Client: The target is a head decoration protein from Desulfovibrionaceae.

Target sequence: MADARKSYIIPAFVGGHPVVQEPITLVNATAAEVTLLAGTVLGRITASRKYAAHAPAASDGSESARRILVEDVTIPASGEAKTVAYSHGEFRAAGLTWASGITTTQKNTAIDSLADAGLFVK

Starting binder: QNSSSEYEENVRLMFKVGKRTFKKLLRQNGIDADGLSKKEFKREFRQYQKQYMPPSMFQEFEKVFKQQ

Predicted structure:
Amino acid sequence: MADARKSYIIPAFVGGHPVVQEPITLVNATAAEVTLLAGTVLGRITASRKYAAHAPAASDGSESARRILVEDVTIPASGEAKTVAYSHGEFRAAGLTWASGITTTQKNTAIDSLADAGLFVK
Amino acid sequence: QNSSSEYEENVRLMFKVGKRTFKKLLRQNGIDADGLSKKEFKREFRQYQKQYMPPSMFQEFEKVFKQQ
């Protein structure tokens, strides 16, 4: 019987404090289908206010970490997908997915940006 | 600013994503979601989803949930 475990069934990267979720739109500007994993750190593209994987070296707004993805999402080539992201809460850094090649400095900057947005990484 | 229809669509999106996420978490904890009765699943999923929503949004979620 699994009923005693239901109050503790949460993703490994979510902390023990209350979290809030919100709907978002993910965009994929590339010519190939993209799958983002639960726990991916997201940035918001300023021009469209839509989300993509946090890209520390970008200049379109996605370089500023703002949200964390709730579930795995596959986004069509040159397309979009509606989904859900965490907008507030505490999170464990070890369980988050970061951009390939992200530096320690870039990660610390992103963690500060997440904190400014109400997402506290510990 | 949000219309009632847009708000309802967003709540339904959160219901769908929450349901898939809950089933995945159950499997990760060794629990077969398909082995739960519909009543058991609804009870457990409701409790899971309640922790992620402000009270007002959860009231709207419960309307969608009761339609299931």

Consultant: All structures and binding changes here come from a model's assessment of each variant's interface, not from measurements.

Client: What does mutating the binder's valine 17 to tyrosine do?

Consultant: Val17, on the first helix, rests against the target's Glu71 and Val84. The variant is predicted to bind far worse. It has no reliable placement, perhaps because the ring needs too much room.

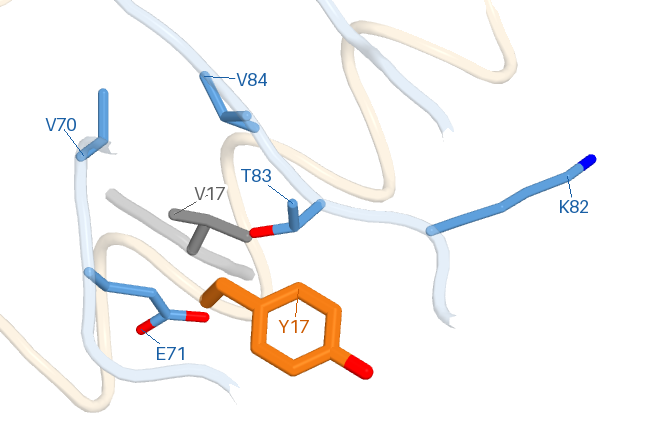
Valine 17 to tyrosine, overlaid on the earlier pose near target Glu71 and Val84, with the old side chain gray, the new orange and target residues blue. Only one of the repeated predictions is pictured each time, with dashes for its possible hydrogen bonds; some don't hold up in repeat predictions, and the text doesn't count them.

Client: And leucine 13 to alanine, methionine 14 to leucine and arginine 20 to glutamate?

Consultant: Leu13 contacts target Lys82 and Thr83, Met14 covers target Gln21, Pro23 and Val84, and Arg20 forms a salt bridge with target Glu71. The modelled interaction gets much weaker, leaving the contacts uncertain. Lost packing and charge repulsion could both contribute.

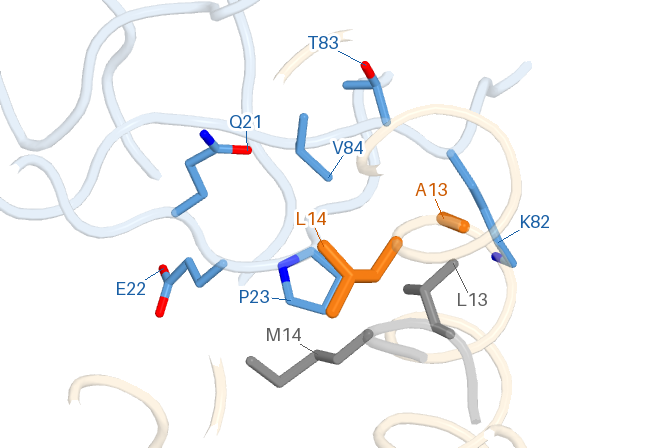
Methionine 14 to leucine and leucine 13 to alanine, near target Pro23 and Thr83.

Client: What about asparagine 10 to serine, valine 17 to leucine and arginine 20 to methionine?

Consultant: Asn10 lies against target Pro23, while the other two meet target Glu71. The modelled interface deteriorates sharply, with no dependable pose. Methionine cannot keep the salt bridge, and leucine may crowd valine's site.

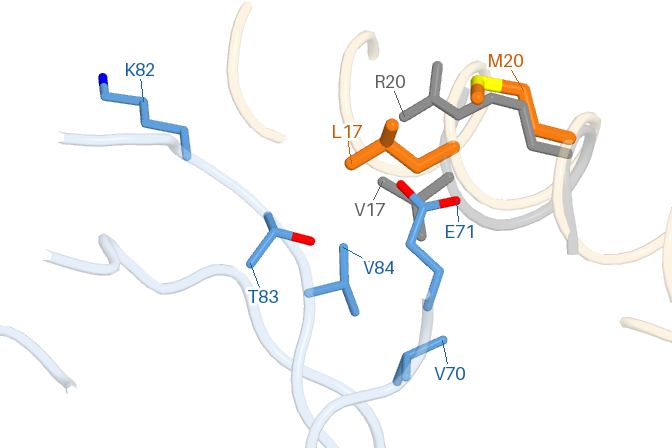
Valine 17 to leucine and arginine 20 to methionine, overlaid near target Glu71.

Client: Does glutamine 68 to glutamate matter?

Consultant: This terminal residue has no stable target contact. Predicted binding is essentially unchanged. The glutamate also stays free, although binder Glu9 gains a salt bridge with target Lys82. The starting binder remains the best design so far.

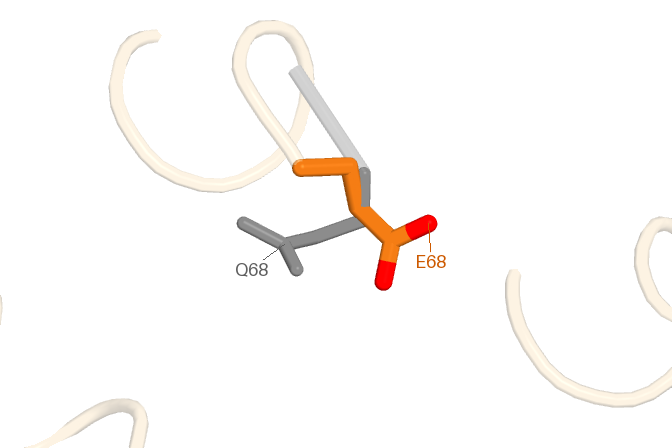
Glutamine 68 to glutamate, with no target residue nearby.

Client: Next is valine 17 to phenylalanine, arginine 20 to tyrosine and glutamate 44 to aspartate.

Consultant: The first two contact target Glu71; Glu44, on the second helix, grazes target Asp3. These mutations are predicted to diminish binding greatly. No clear pose emerges, plausibly because of added bulk and lost charge pairing.

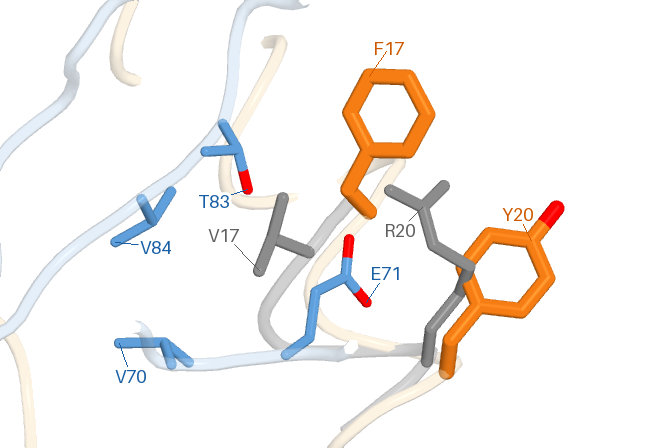
Valine 17 to phenylalanine and arginine 20 to tyrosine, overlaid near target Glu71 and Val84.

Client: How about leucine 13 to glutamine, threonine 21 to asparagine and glutamine 51 to leucine?

Consultant: Leu13 leans on target Lys82 and Thr83. Thr21 skims target Val70 and Glu71, and Gln51 skims target Ile9, Ile10 and Val19. This version is predicted to bind much worse. Its placement is unresolved, but a polar amide may replace Leu13 poorly.

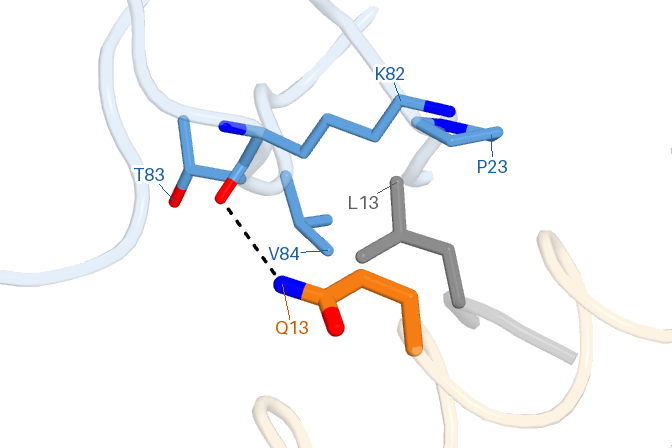
Leucine 13 to glutamine, near target Lys82 and Thr83.

Client: And lysine 24 to glutamate, leucine 25 to methionine and glutamate 44 to leucine?

Consultant: Lys24 pairs with target Asp72, Leu25 nestles against target Ile9, Ile10 and Pro11, and Glu44 is peripheral. The modelled interaction gets weaker, without a trustworthy pose. Reversing the charge opposite the aspartate is a likely contributor.

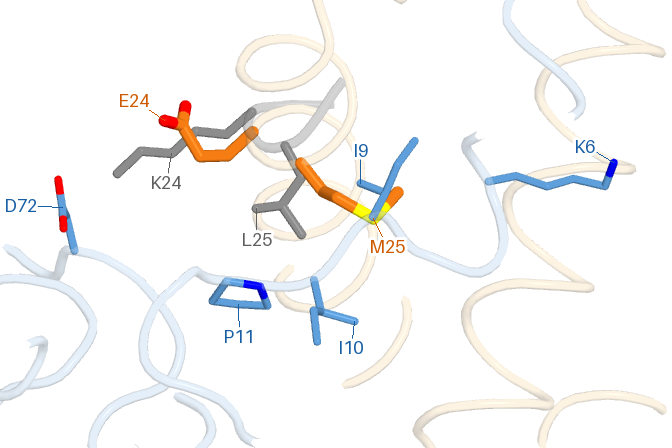
Leucine 25 to methionine and lysine 24 to glutamate, overlaid near target Ile9 and Asp72.

Client: What follows from valine 17 to histidine, arginine 20 to methionine and lysine 24 to methionine?

Consultant: Together these face target Glu71, Asp72 and Val84. The modelled interface deteriorates severely, and no new contacts can be assigned. Removing both positive charges probably compounds the cost of enlarging Val17.

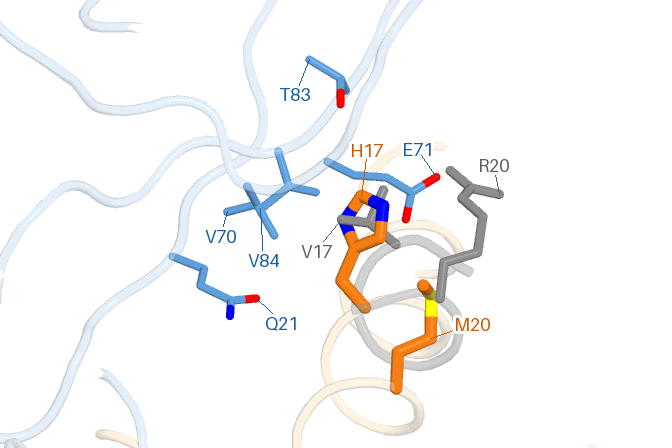
Valine 17 to histidine and arginine 20 to methionine, near target Glu71 and Val84.

Client: This round has glutamate 44 to alanine, tyrosine 48 to histidine and glutamine 49 to histidine.

Consultant: These second-helix residues only brush target Asp3, Ile9 and Gln21, respectively. The combination is predicted to bind worse, and its pose is uncertain. Such light contacts do not explain the loss.

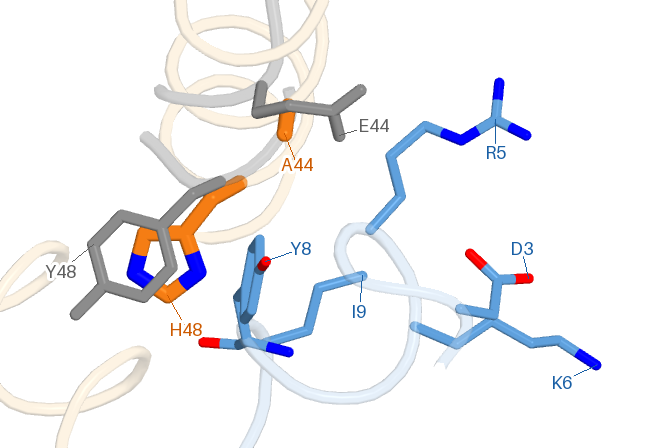
Glutamate 44 to alanine and tyrosine 48 to histidine, near target Asp3 and Ile9.

Client: What of leucine 13 to glutamate, lysine 24 to threonine and tyrosine 48 to histidine?

Consultant: Leu13 meets target Lys82 and Thr83, Lys24 bridges to target Asp72, and Tyr48 just reaches target Ile9. The modelled interaction becomes far weaker. No pose is convincing, possibly because hydrophobic packing and a salt bridge go together.

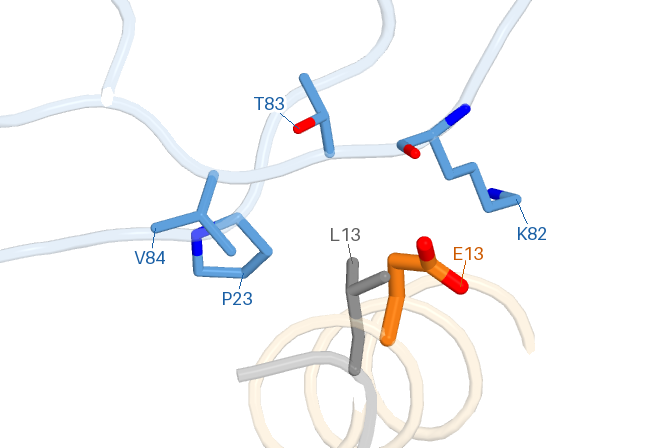
Leucine 13 to glutamate, near target Lys82 and Val84.

Client: And threonine 21 to arginine, asparagine 29 to phenylalanine and tyrosine 52 to isoleucine?

Consultant: Thr21 lightly touches target Val70 and Glu71, as Asn29 does target Ile9. Tyr52, on the second helix, lies across target Val19, Gln21 and Tyr86. The set is predicted to diminish binding. Its geometry is unclear, though isoleucine may lack the reach for that patch.

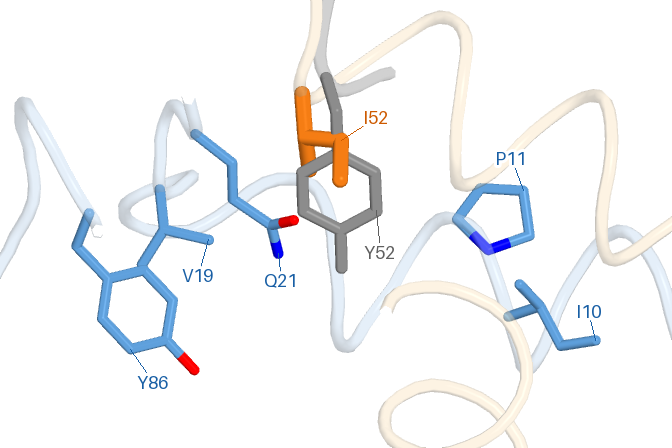
Tyrosine 52 to isoleucine, near target Val19 and Tyr86.

Client: How do glutamate 8 to serine, glutamine 49 to leucine and tyrosine 52 to methionine fare?

Consultant: Glu8 has no lasting contact, Gln49 grazes target Gln21, and Tyr52 covers that same patch. The modelled interface improves, making this the best design so far. Ser8 and Leu49 hold no steady contacts, while Met52 packs against target Ile10 and Pro11 and forms a backbone hydrogen bond with target Val19. Its flexible chain may let the backbones approach, although this round does not isolate it.

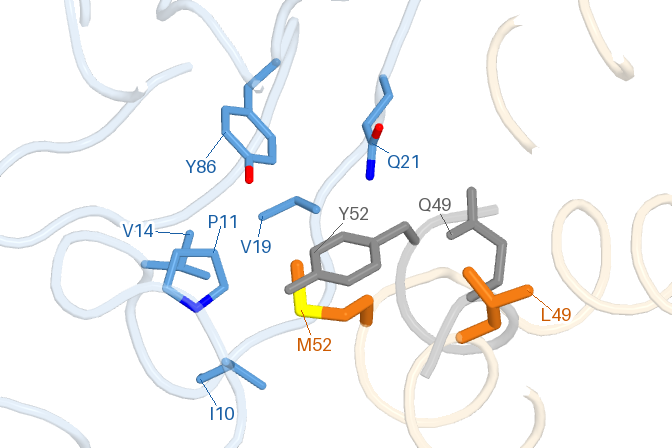
Tyrosine 52 to methionine and glutamine 49 to leucine, near target Ile10, Pro11 and Val19.

Client: Building on that, what about leucine 13 to isoleucine?

Consultant: Leu13 now sits against target Thr83 and Val84. The variant is predicted to bind far worse. Ile13 contacts target Lys82 and Thr83, the binder shifts, and its Lys24 loses the bridge to target Asp72. Shape apparently matters here beyond hydrophobicity.

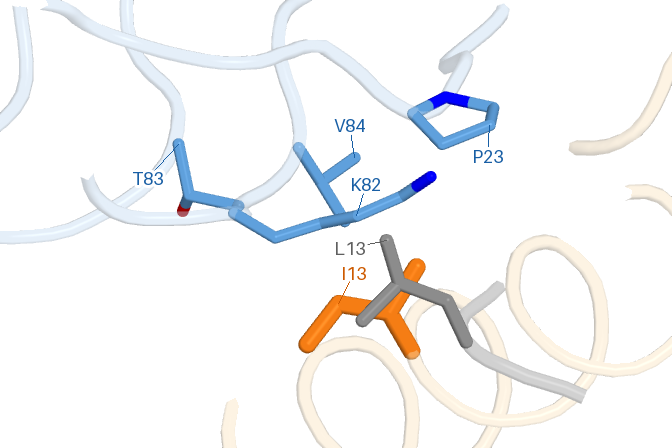
Leucine 13 to isoleucine, near target Lys82, Thr83 and Val84.

Client: And valine 17 to methionine, asparagine 29 to isoleucine and glutamine 51 to glutamate?

Consultant: Val17 fits among target Val70, Glu71 and Val84. Asn29 contacts target Ile9 and hydrogen-bonds to the backbone of target Tyr8; Gln51 makes only glancing contacts. The modelled interaction weakens greatly, with no settled pose. Crowding and the lost hydrogen bond are possible causes.

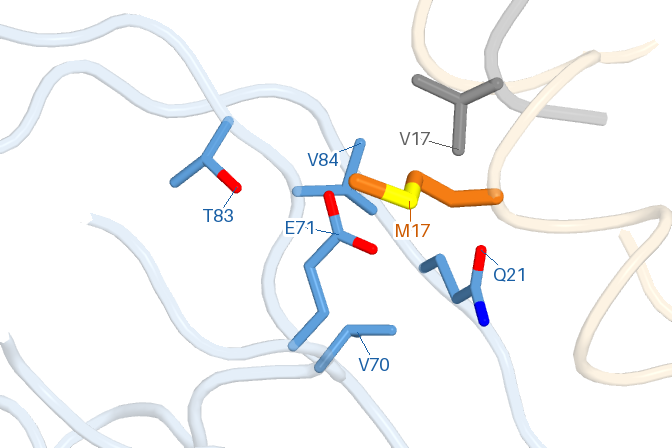
Valine 17 to methionine, near target Val70 and Val84.

Client: Next come glycine 18 to alanine, isoleucine 31 to valine and phenylalanine 58 to asparagine.

Consultant: Ile31, in a loop, brushes target Ile9; the others lack steady contacts. The trio is predicted to boost binding and is carried forward. None of the new residues engages the target consistently. Binder Met52 packs against target Val19 but loses their hydrogen bond, and binder Met53 reaches target Gln21. The contacts offer no clear explanation, though alanine may stabilize the first helix.

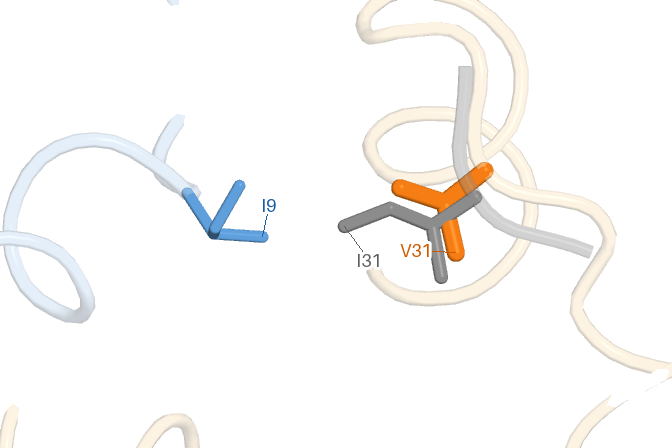
Isoleucine 31 to valine, near target Ile9.

Client: What does valine 17 to methionine do alone?

Consultant: Val17 still meets target Val70, Glu71 and Val84. The modelled interface deteriorates drastically, leaving no reliable pose. As with tyrosine, a larger side chain seems not to fit.

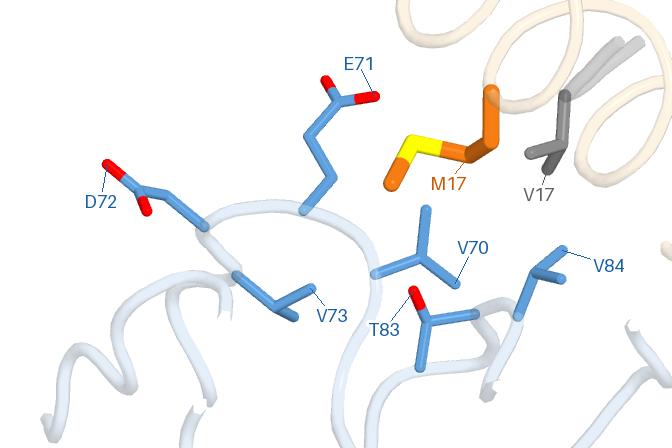
Valine 17 to methionine, near target Val70, Glu71 and Val84.

Client: And leucine 25 to serine, glutamate 44 to glutamine and methionine 52 to valine?

Consultant: Leu25 covers target Ile9 through Pro11, Glu44 rests on target Lys6, and Met52 spans target Ile10, Val14, Val19 and Tyr86. This design is predicted to bind much worse. The pose moves, and Ser25 and Gln44 hardly reach the target. Val52 contacts target Val19 and Gln21, with a backbone hydrogen bond to the latter that probably cannot offset the lost hydrophobic packing.

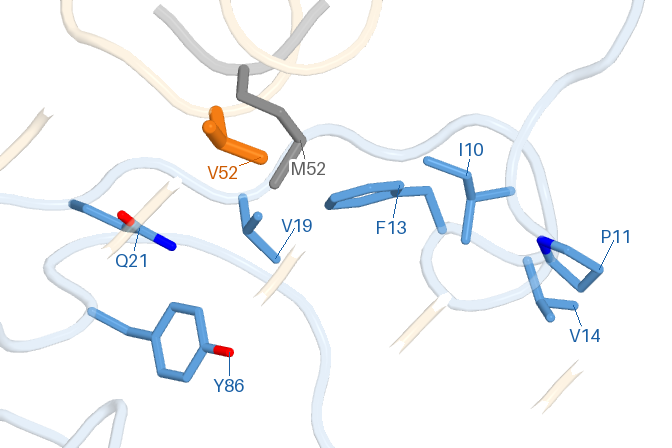
Methionine 52 to valine, near target Ile10, Val19 and Gln21.

Client: What about proline 54 to glutamate?

Consultant: In the best design so far, this loop proline has no persistent contact. The modelled interaction gets stronger, and the mutation is kept. Glu54 lies along target Pro18, Val19 and Val20, and both it and binder Met52 form backbone hydrogen bonds with target Val19. Proline lacks an amide hydrogen and restricts the backbone, so the gain may owe more to backbone pairing than to charge.

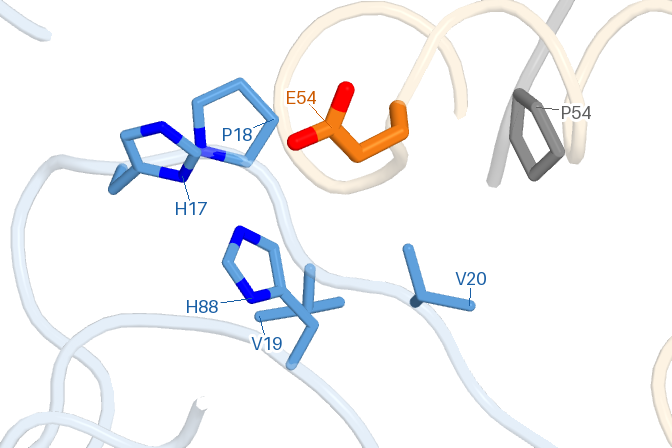
Proline 54 to glutamate, near target Pro18, Val19 and Val20.

Client: Which design is best overall?

Consultant: That one, which is predicted to bind far better than the start, with a confidently modelled interface. It carries Ser8, Ala18, Val31, Leu49, Met52, Glu54 and Asn58.

Final binder: QNSSSEYSENVRLMFKVAKRTFKKLLRQNGVDADGLSKKEFKREFRQYLKQMMEPSMNQEFEKVFKQQ

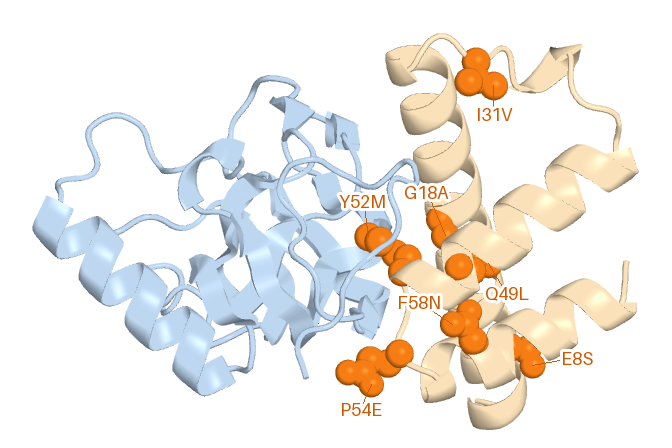
The final complex, with the target pale blue, the binder pale orange and mutated side chains as orange spheres.

Client: What does this target want from a binder?

Consultant: On the binder's first helix, the predictions favor Leu13 and compact Val17 against target Val84, hydrophobic Met14 alongside, and Leu25 over target Ile9 through Pro11. Positive Arg20 and Lys24 complement target Glu71 and Asp72. Further along, the predictions favor flexible, hydrophobic Met52 and a backbone at position 54 that can hydrogen-bond with target Val19.

They argue most directly against enlarging Val17, swapping Leu13 for isoleucine or keeping Pro54. Removing the positive charges or shortening Leu25 and Met52 also looks unfavorable, though that evidence comes from combined mutations.